# Recognition of a Fomitopsidaceae SHSP domain-containing protein by a nanobody

The target was an SHSP domain-containing protein from Fomitopsidaceae.

Target sequence, possibly a single domain of the protein: MFMQRSSEQYTFCARVPKGLSTEMVTVYVKRGCRLAVVADAWHLEHDAHCKWEIGFTPGDVNLSAVHVLLDASGNLTLNVPRRGLVSEEHALPTFL

Starting nanobody, numbered sequentially along the chain: QVQLQESGGGLVQAGGSLRLSCAASGSISSINLRGWYRQAPGKEREFVAAINSEGGTLYADSVKGRFTISRDNAKNTVYLQMNSLKPEDTAVYYCAVKLLDERGTRYWGQGTQVTVSS

Here is the predicted structure of the unmutated complex.
Amino acid sequence: MFMQRSSEQYTFCARVPKGLSTEMVTVYVKRGCRLAVVADAWHLEHDAHCKWEIGFTPGDVNLSAVHVLLDASGNLTLNVPRRGLVSEEHALPTFL
Amino acid sequence: QVQLQESGGGLVQAGGSLRLSCAASGSISSINLRGWYRQAPGKEREFVAAINSEGGTLYADSVKGRFTISRDNAKNTVYLQMNSLKPEDTAVYYCAVKLLDERGTRYWGQGTQVTVSS
Repeated sequence: MFMQRSSEQYTFCARVPKGLSTEMVTVYVKRGCRLAVVADAWHLEHDAHCKWEIGFTPGDVNLSAVHVLLDASGNLTLNVPRRGLVSEEHALPTFL
Repeated sequence: QVQLQESGGGLVQAGGSLRLSCAASGSISSINLRGWYRQAPGKEREFVAAINSEGGTLYADSVKGRFTISRDNAKNTVYLQMNSLKPEDTAVYYCAVKLLDERGTRYWGQGTQVTVSS
């Protein structure tokens, strides 16, 4: 997973197996300003399981407004809106 | 640890209906996915249906429009309503759950026999 940053949002990009649908992707908020993303291929007996966890500086982002996109080629995109309450040099998301 | 208790299997004539149940117990707070698979004699186990924690569903093409997966969160139970049953639906039906953890750990039930006679 890699990140692009703007003043208005963080954009996170990852590859998942082709043929996954958005119902197979779970995004949830964890304690301590963390975002977890899980992609599971439900129709396969073998685990096609992908998980990412991202920590944010408190006050930097609106974790209730995350937008998830998944295309047919397996490109997963998460847009995480920023609040603008934290300076750019101290607002570094952490991949966990 | 997650324990799964399946019920509702049996013998039914073609065109009939059955409702399978799978109750989950134990460490169930992290269950993300609940589903059903089936295995006919001499065949590989195949996916039937699944429902996630947000209510999203997925069905195998062979059962779309005939089978409905649902859940009762208060009872920690998932159901498979099987309508318009065909002899080709004859199989052992397995309940499965996946946890929302790093490995996507999956637990399986023991299976319940569904037999559809012509």

The structures and binding outcomes described here all came from computational prediction, and none was measured.

## The binding loops

What p.Leu33Phe + p.Asn52Tyr + p.Leu100Ile did to predicted binding was weaken it. The starting nanobody, which served as the first baseline, could not be placed reliably on the target, and neither could this mutant. Aromatic rings entered the binder's CDR1 and CDR2 loops and a leucine in CDR3 became its isomer, but there were no dependable contacts to explain the decline. The mutant was set aside.

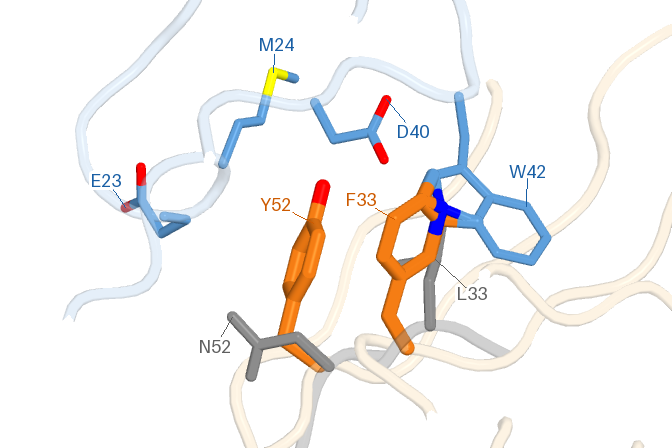
The replacements p.Asn52Tyr and p.Leu33Phe, with old side chains in gray, new ones in orange, and target Glu23, Met24, Asp40 and Trp42 in blue. In every panel, a dashed line is a polar contact in that particular model; some don't hold up in repeat predictions, and the text doesn't count them.

The effect of p.Glu102Trp + p.Arg103Leu + p.Arg106Leu on modelled binding was negative. Three charged CDR3 residues became hydrophobic. Such side chains generally help when they find a complementary surface to bury against, but no definite binding mode emerged, and the starting sequence remained the baseline.

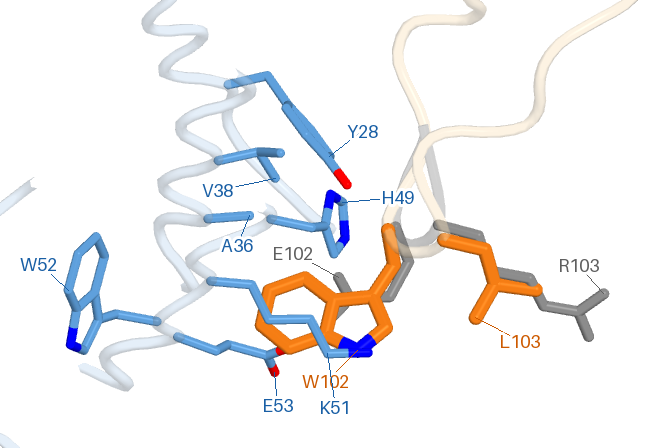
The replacements p.Glu102Trp and p.Arg103Leu near target Tyr28, Val38, His49, Lys51 and Trp52, with the old binder superposed on the new pose.

Mutant p.Asn32Gln + p.Ala50Lys + p.Glu102Arg was annotated as affinity-lowering in the prediction. It lengthened an amide side chain in CDR1 and added positive charge to CDR2 and CDR3. Its position on the target was too uncertain to reveal which replacement mattered, and none was kept.

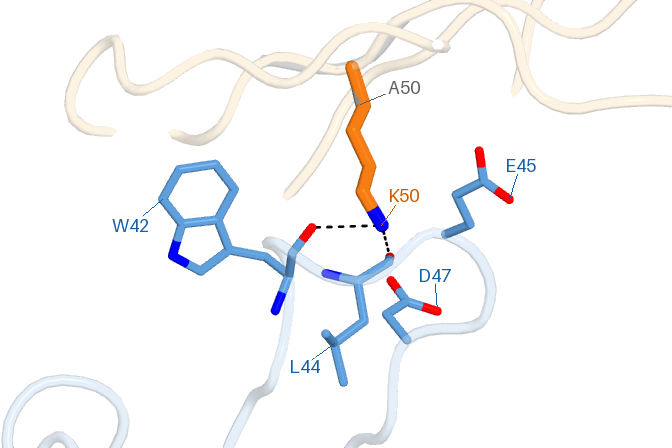
The replacement p.Ala50Lys near target Trp42, Leu44, Glu45 and Asp47, with the old binder superposed on the new pose.

The model suggested that p.Ala50Asp + p.Asp101His + p.Gly104Thr left affinity for the target lower than before. CDR2 gained an acid, while CDR3 lost one along with a flexible glycine. The complex was again too poorly defined to offer an explanation, and the baseline stood.

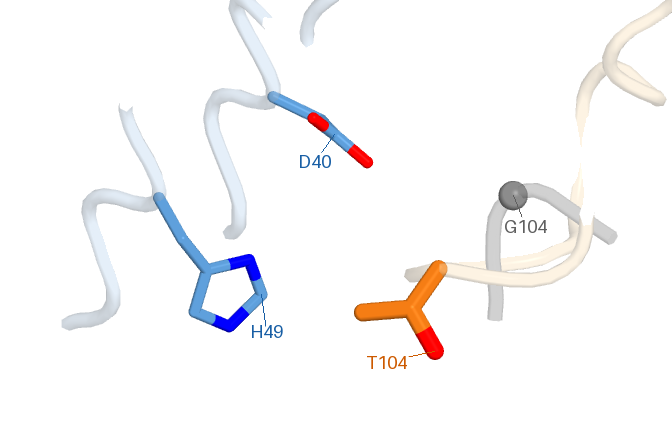
The replacement p.Gly104Thr near target Asp40 and His49, with the old binder superposed on the new pose.

## Around target Asp40, Trp42 and His49

The p.Leu33Ser + p.Arg103Gly + p.Gly104Glu mutant was predicted to bind far more strongly, and it became the baseline. The nanobody now had a credible position on the target. In CDR1, Ser33 hydrogen-bonded to target Asp40 and Trp42 and rested against the tryptophan. In CDR3, Gly103 grazed target His49, and Glu104 lay just within reach of target Asp47 and His49.

A small hydroxyl side chain plausibly suited a site shared by a carboxylate and an indole, to which the leucine side chain could offer no hydrogen bond. Removing the bulky binder Arg103 may also have let CDR3 settle. Because the replacements arrived together, the gain could not be assigned to any one of them.

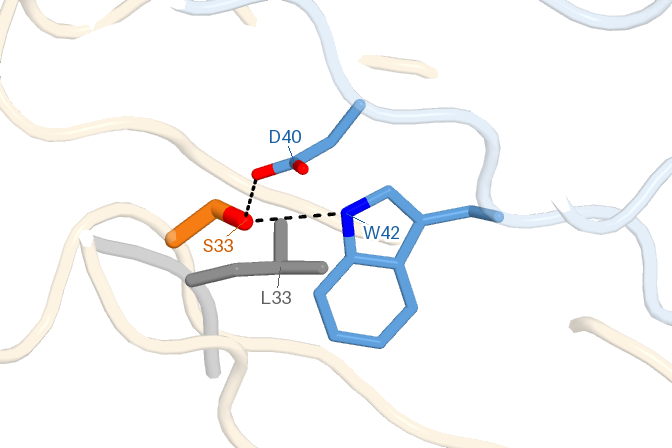
The replacement p.Leu33Ser beside target Asp40 and Trp42.

Relative to the baseline, p.Arg34Tyr + p.Gly56Ser + p.Gly103Arg made the nanobody a far poorer predicted binder, and the mutant was dropped. The original residues had made only glancing contacts: binder Arg34 with target Trp42, Gly56 with target Glu23 and Met24, and Gly103 with target His49. These hardly explained why the mutant lost its defined placement. The glycines may have allowed close approach or backbone turns that larger residues could not.

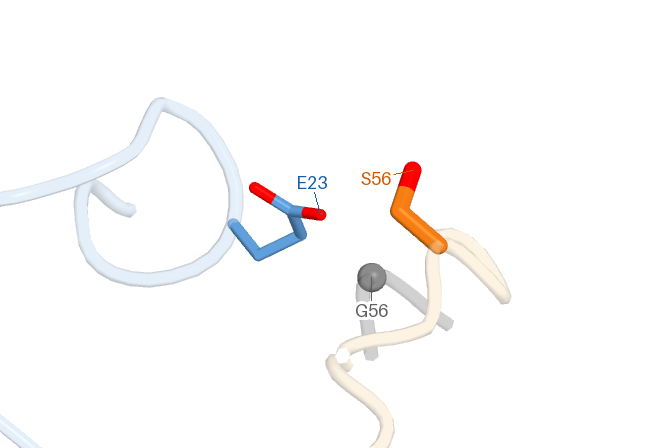
The replacement p.Gly56Ser beside target Glu23.

What p.Ser33Leu + p.Asn52Asp + p.Arg106Lys did to computed binding was weaken it greatly, so the baseline was retained. Binder Ser33 had bonded to target Asp40 and Trp42, and binder Arg106 had formed a salt bridge with target Asp47. In CDR2, Asn52 had lain against target Met24 and hydrogen-bonded to target Thr26 and the backbone of Glu23.

The mutant gave no trustworthy complex. Leucine removed a hydroxyl, aspartate removed the amide's ability to donate hydrogen bonds, and lysine kept the charge of arginine without its geometry. Any of these could have contributed.

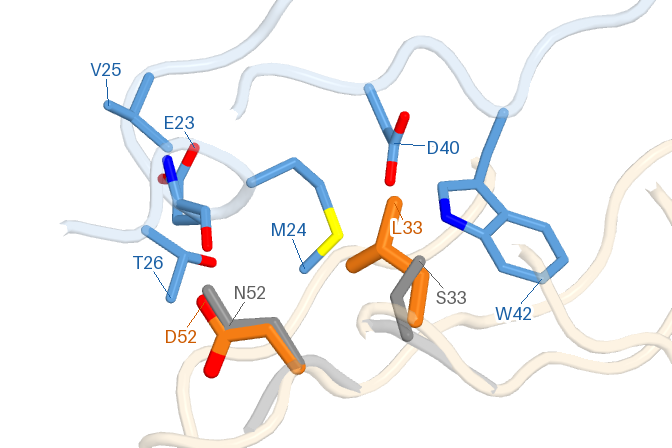
The replacements p.Ser33Leu and p.Asn52Asp near target Glu23, Met24, Thr26, Asp40 and Trp42, with the mutant superposed on the earlier design's pose.

The effect of p.Leu99Asp on predicted binding was strongly negative. Binder Leu99, in CDR3, had only brushed target His49, yet this replacement alone left the binding mode unresolved. So slight a contact did not account for the result. The leucine may have supported the shape of the loop, or a new negative charge may have been unwelcome on a loop facing target Asp40 and Asp47. Leucine was kept.

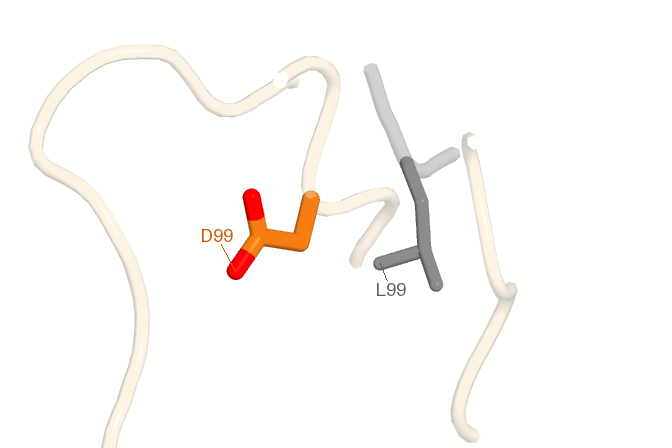
The replacement p.Leu99Asp, with no target residue close enough to be drawn.

## From target Met24 to Tyr28

Mutant p.Ser53Gly + p.Leu58Tyr was annotated as sharply lowering predicted affinity and was discarded. In CDR2, Ser53 had hydrogen-bonded to target Tyr28, and Leu58 had nestled against Met24 in a target helix. The mutant could not be positioned with confidence. Glycine may have loosened the loop as well as removing the hydroxyl, while tyrosine may have been too large for the space beside the methionine.

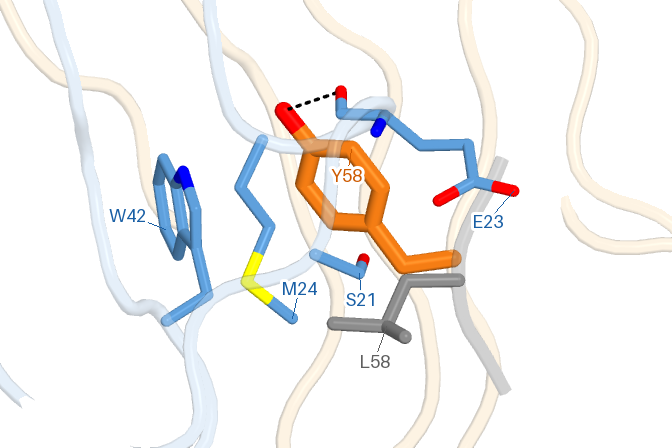
The replacement p.Leu58Tyr near target Ser21, Glu23, Met24 and Trp42.

The model suggested that p.Gly35Ser + p.Glu54Arg + p.Leu100Phe left affinity much lower than before. Binder Gly35 had skimmed target Trp42, and binder Glu54 had leaned on target Thr26. Binder Leu100 had packed against target Tyr28 while its backbone hydrogen-bonded to target His49. No reliable arrangement survived, perhaps because of added bulk near the target's aromatic rings or the charge reversal in CDR2. The baseline was unchanged.

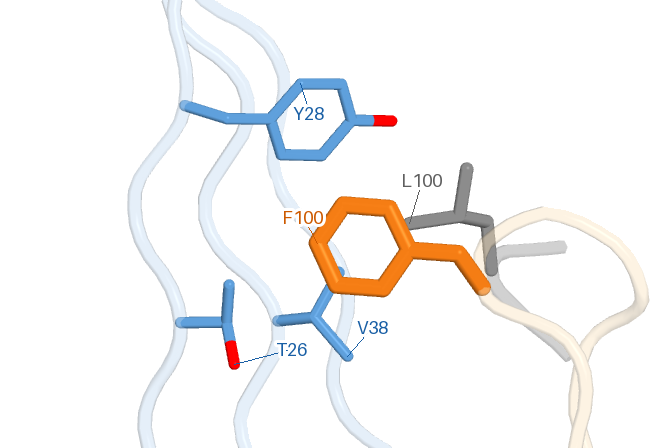
The replacement p.Leu100Phe near target Thr26, Tyr28 and Val38.

## CDR3 and the target's charged residues

The p.Lys98Arg + p.Asp101Glu mutant probably bound more strongly, according to the prediction, and both replacements were carried forward. Binder Lys98 had lain against target Asp40 and Trp42, hydrogen-bonded to the backbone of Ala41 and formed a salt bridge with Asp47. Arg98 gave up the backbone bond but kept the rest, adding a salt bridge to target Asp40 and packing against His49. Its broad guanidinium group seemed well suited to spanning neighboring carboxylates.

Binder Asp101 had paired with target Lys51. The longer Glu101 kept that salt bridge, formed another with target Lys30 and hydrogen-bonded to target Tyr28. It also came close to the like charge of target Glu53, and elsewhere the binder's framework Glu44 approached target Glu45. The new attractions apparently outweighed these repulsions, although the share of each replacement was not isolated.

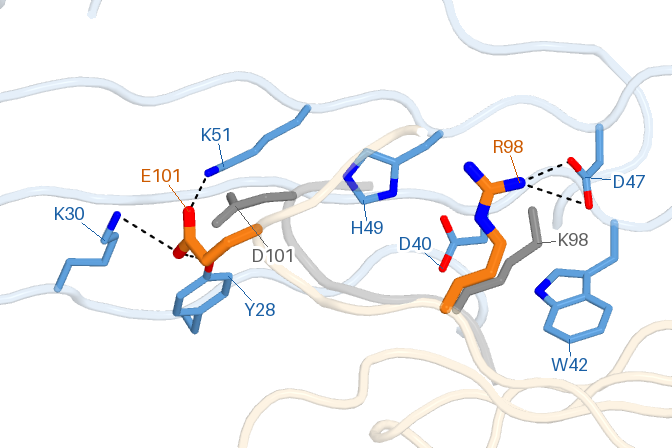
The replacements p.Lys98Arg and p.Asp101Glu among target Tyr28, Lys30, Asp40, Trp42, Asp47, His49 and Lys51.

## Around target Met24 and Trp42

Relative to the new baseline, p.Leu58Phe + p.Leu99Ile + p.Gly103Asn made the nanobody a much poorer binder in the model. Binder Leu58 had fitted against target Leu20 and Met24, while binder Leu99 and Gly103 had lightly touched target His49. The mutant had no well-defined placement and was not kept. Both leucine replacements preserved hydrophobic character, which suggested that side-chain shape, or the loss of the glycine, was responsible.

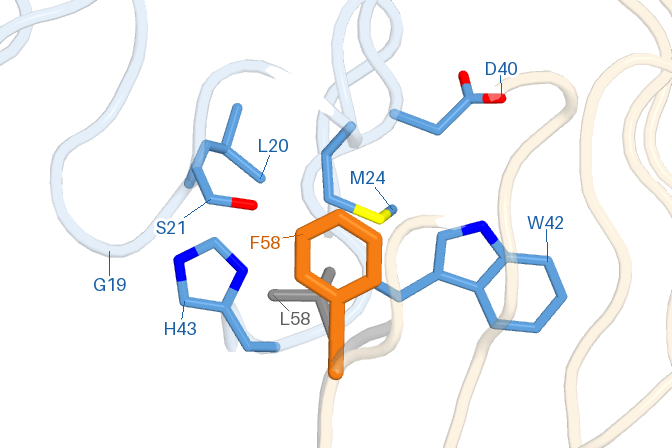
The replacement p.Leu58Phe near target Leu20, Met24, Trp42 and His43, with the mutant superposed on the earlier design's pose.

What p.Ser33Val + p.Glu54Tyr + p.Arg106Tyr did to expected binding was weaken it severely. Valine lacked the hydroxyl with which binder Ser33 could engage target Asp40 and Trp42, and tyrosine could not reproduce the salt bridge from binder Arg106 to target Asp47. Binder Glu54 had by now only marginal contact with target Glu23, Val25 and Thr26. The lost polar pairings offered a plausible reason why no convincing complex formed, and the baseline remained.

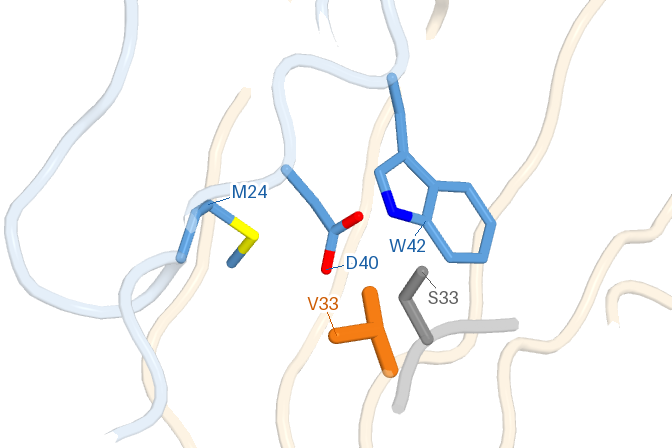
The replacement p.Ser33Val near target Met24, Asp40 and Trp42.

The effect of p.Ser33Ile + p.Thr57Ser + p.Leu100Tyr on computed binding was heavily negative, and the mutant, whose placement was uncertain, was set aside. Binder Thr57 had scarcely reached target Met24, whereas binder Ser33 had bonded to target Asp40 and Trp42, and binder Leu100 had rested on target Tyr28. Leucine, valine and isoleucine in place of Ser33 had now all accompanied large losses, as had both aromatic replacements of Leu100. This hinted at tight requirements at these positions, although other replacements were always present.

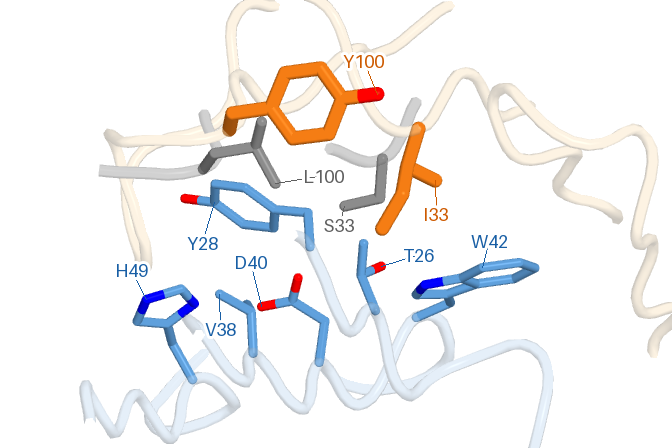
The replacements p.Leu100Tyr and p.Ser33Ile near target Thr26, Tyr28, Val38, Asp40, Trp42 and His49.

Mutant p.Asn52Asp + p.Gly56Asn + p.Val97Met was annotated by the model as strongly affinity-lowering. Binder Asn52 had hydrogen-bonded to the backbone of target Glu23 and Met24 and packed against the methionine. Binder Gly56 had grazed the same residues, and binder Val97 had grazed target Trp42. A charged aspartate cannot donate to backbone carbonyls and might have been repelled by target Glu23, though crowding from the other replacements was also possible. The mutant lacked a clear binding mode and was dropped.

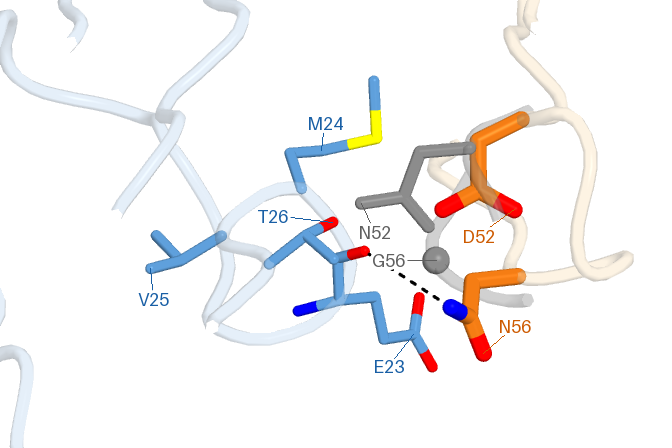
The replacements p.Asn52Asp and p.Gly56Asn beside target Glu23, Met24, Val25 and Thr26.

## The salt bridges of CDR3

The model suggested that p.Gly56Asp + p.Glu101Lys + p.Gly103Val left affinity far below that of the baseline, which was retained. Binder Glu101 had paired with target Lys30 and Lys51, so a lysine there would have faced like charges, even while relieving the repulsion from target Glu53. Binder Asp56 would have brought an acid toward target Glu23, and Val103 extra bulk toward target His49. With no dependable structure for the mutant, these explanations remained inferences.

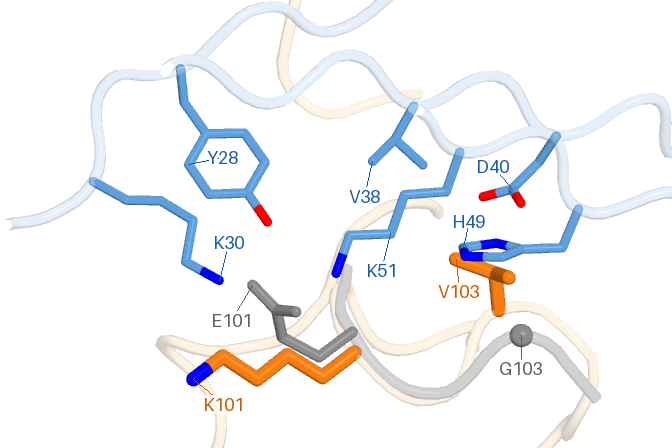
The replacements p.Glu101Lys and p.Gly103Val near target Tyr28, Lys30, His49 and Lys51, with the mutant superposed on the earlier design's pose.

The p.Arg98Leu mutant was expected to bind far less strongly. Binder Arg98 had bridged target Asp40 and Asp47 while lying against Trp42 and His49. Leucine offered hydrophobic surface but neither the charge nor the reach, and the nanobody could no longer be placed reliably. This lone replacement showed the importance of the position in the model. Since lysine had also supported a defined complex, a long, positive side chain was the likely requirement, and arginine was kept.

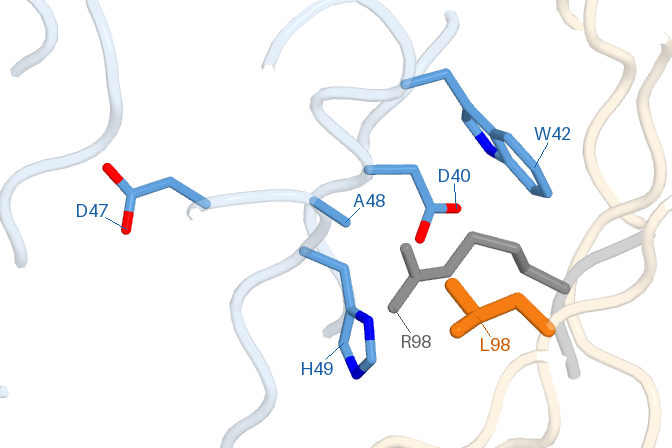
The replacement p.Arg98Leu among target Asp40, Trp42, Asp47, Ala48 and His49.

## The CDR2 side of the interface

Relative to the baseline, p.Asn52Lys + p.Leu58Ile + p.Ala96Thr made the nanobody a far poorer predicted partner for the target. Lysine may have been too long to reproduce the bonds from binder Asn52 to the backbone of target Glu23 and Met24. The other replacements introduced β-branching where binder Leu58 had met target Leu20 and Met24, and where binder Ala96 had sat against target Trp42. Any of these close fits could have been disturbed. No confident complex was obtained, and the mutant was discarded.

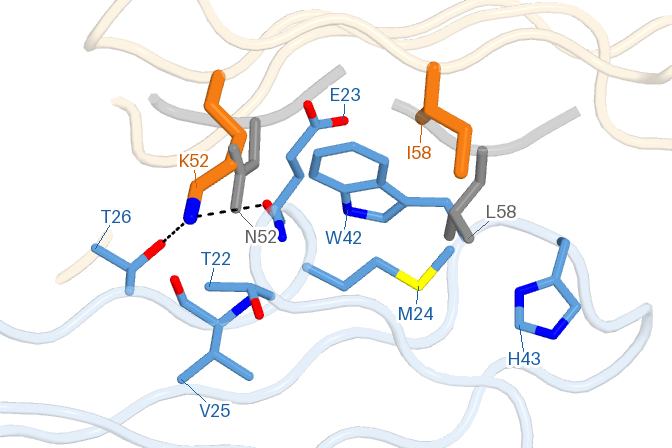
The replacements p.Asn52Lys and p.Leu58Ile near target Glu23, Met24, Thr26, Trp42 and His43.

What p.Ser53Arg did to predicted binding was strengthen it, and the replacement was adopted. In the baseline, binder Ser53 no longer made its earlier hydrogen bond to target Tyr28 and only brushed Thr26, in a target strand. Arg53 packed against that threonine. It formed no salt bridge, so the gain plausibly came from the greater contact surface of the long side chain.

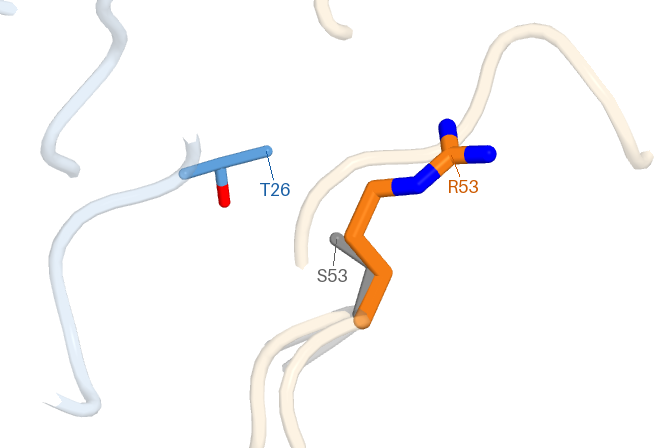
The replacement p.Ser53Arg beside target Thr26.

## The interface as a whole

The best design overall carried p.Leu33Ser + p.Ser53Arg + p.Lys98Arg + p.Asp101Glu + p.Arg103Gly + p.Gly104Glu. It was predicted to bind far better than the starting nanobody, and its interface was modelled with moderate confidence.

Final sequence: QVQLQESGGGLVQAGGSLRLSCAASGSISSINSRGWYRQAPGKEREFVAAINREGGTLYADSVKGRFTISRDNAKNTVYLQMNSLKPEDTAVYYCAVRLLEEGETRYWGQGTQVTVSS

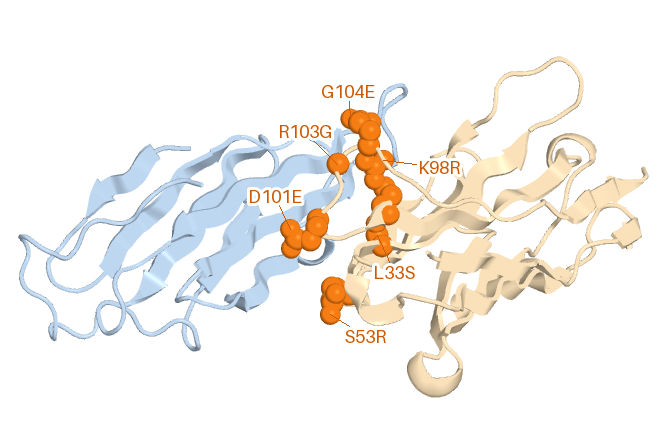
The whole final complex, with the target in pale blue, the binder in pale orange and the side chains that differ from the start as orange spheres.

The predictions favored a binder that surrounded target Trp42 and satisfied the acids beside it. Binder Ser33, Tyr37, Phe47, Ala50, Leu58, Ala96 and Arg98 all lay against the tryptophan. Target Asp40 was met by binder Asn32, Ser33 and Arg98, and target Asp47 by binder Tyr37, Arg98 and Arg106. The clearest preferences, each supported by a single replacement, were a long cation over leucine at binder position 98, leucine over an acid at 99, and arginine over serine at 53.

Combined replacements pointed more tentatively to a small hydroxyl at binder position 33, a neutral amide at 52 for the target backbone, and leucines at 58 and 100 for target Met24 and Tyr28, respectively. They also favored glutamate at binder position 101 to reach target Lys30 and Lys51, arginine at 106, and glycines at 56 and 103.

The predictions disfavored mutants that put hydrophobic bulk at binder position 33, charge at 52, or aromatic or β-branched side chains at 58 and 100, as well as those that removed or reversed the paired charges of CDR3. Binder Glu44, Glu101 and Glu104 remained near target Glu45, Glu53 and Asp47, respectively, so some like-charge proximity appeared tolerable as long as the salt bridges and the packing around target Trp42 were preserved.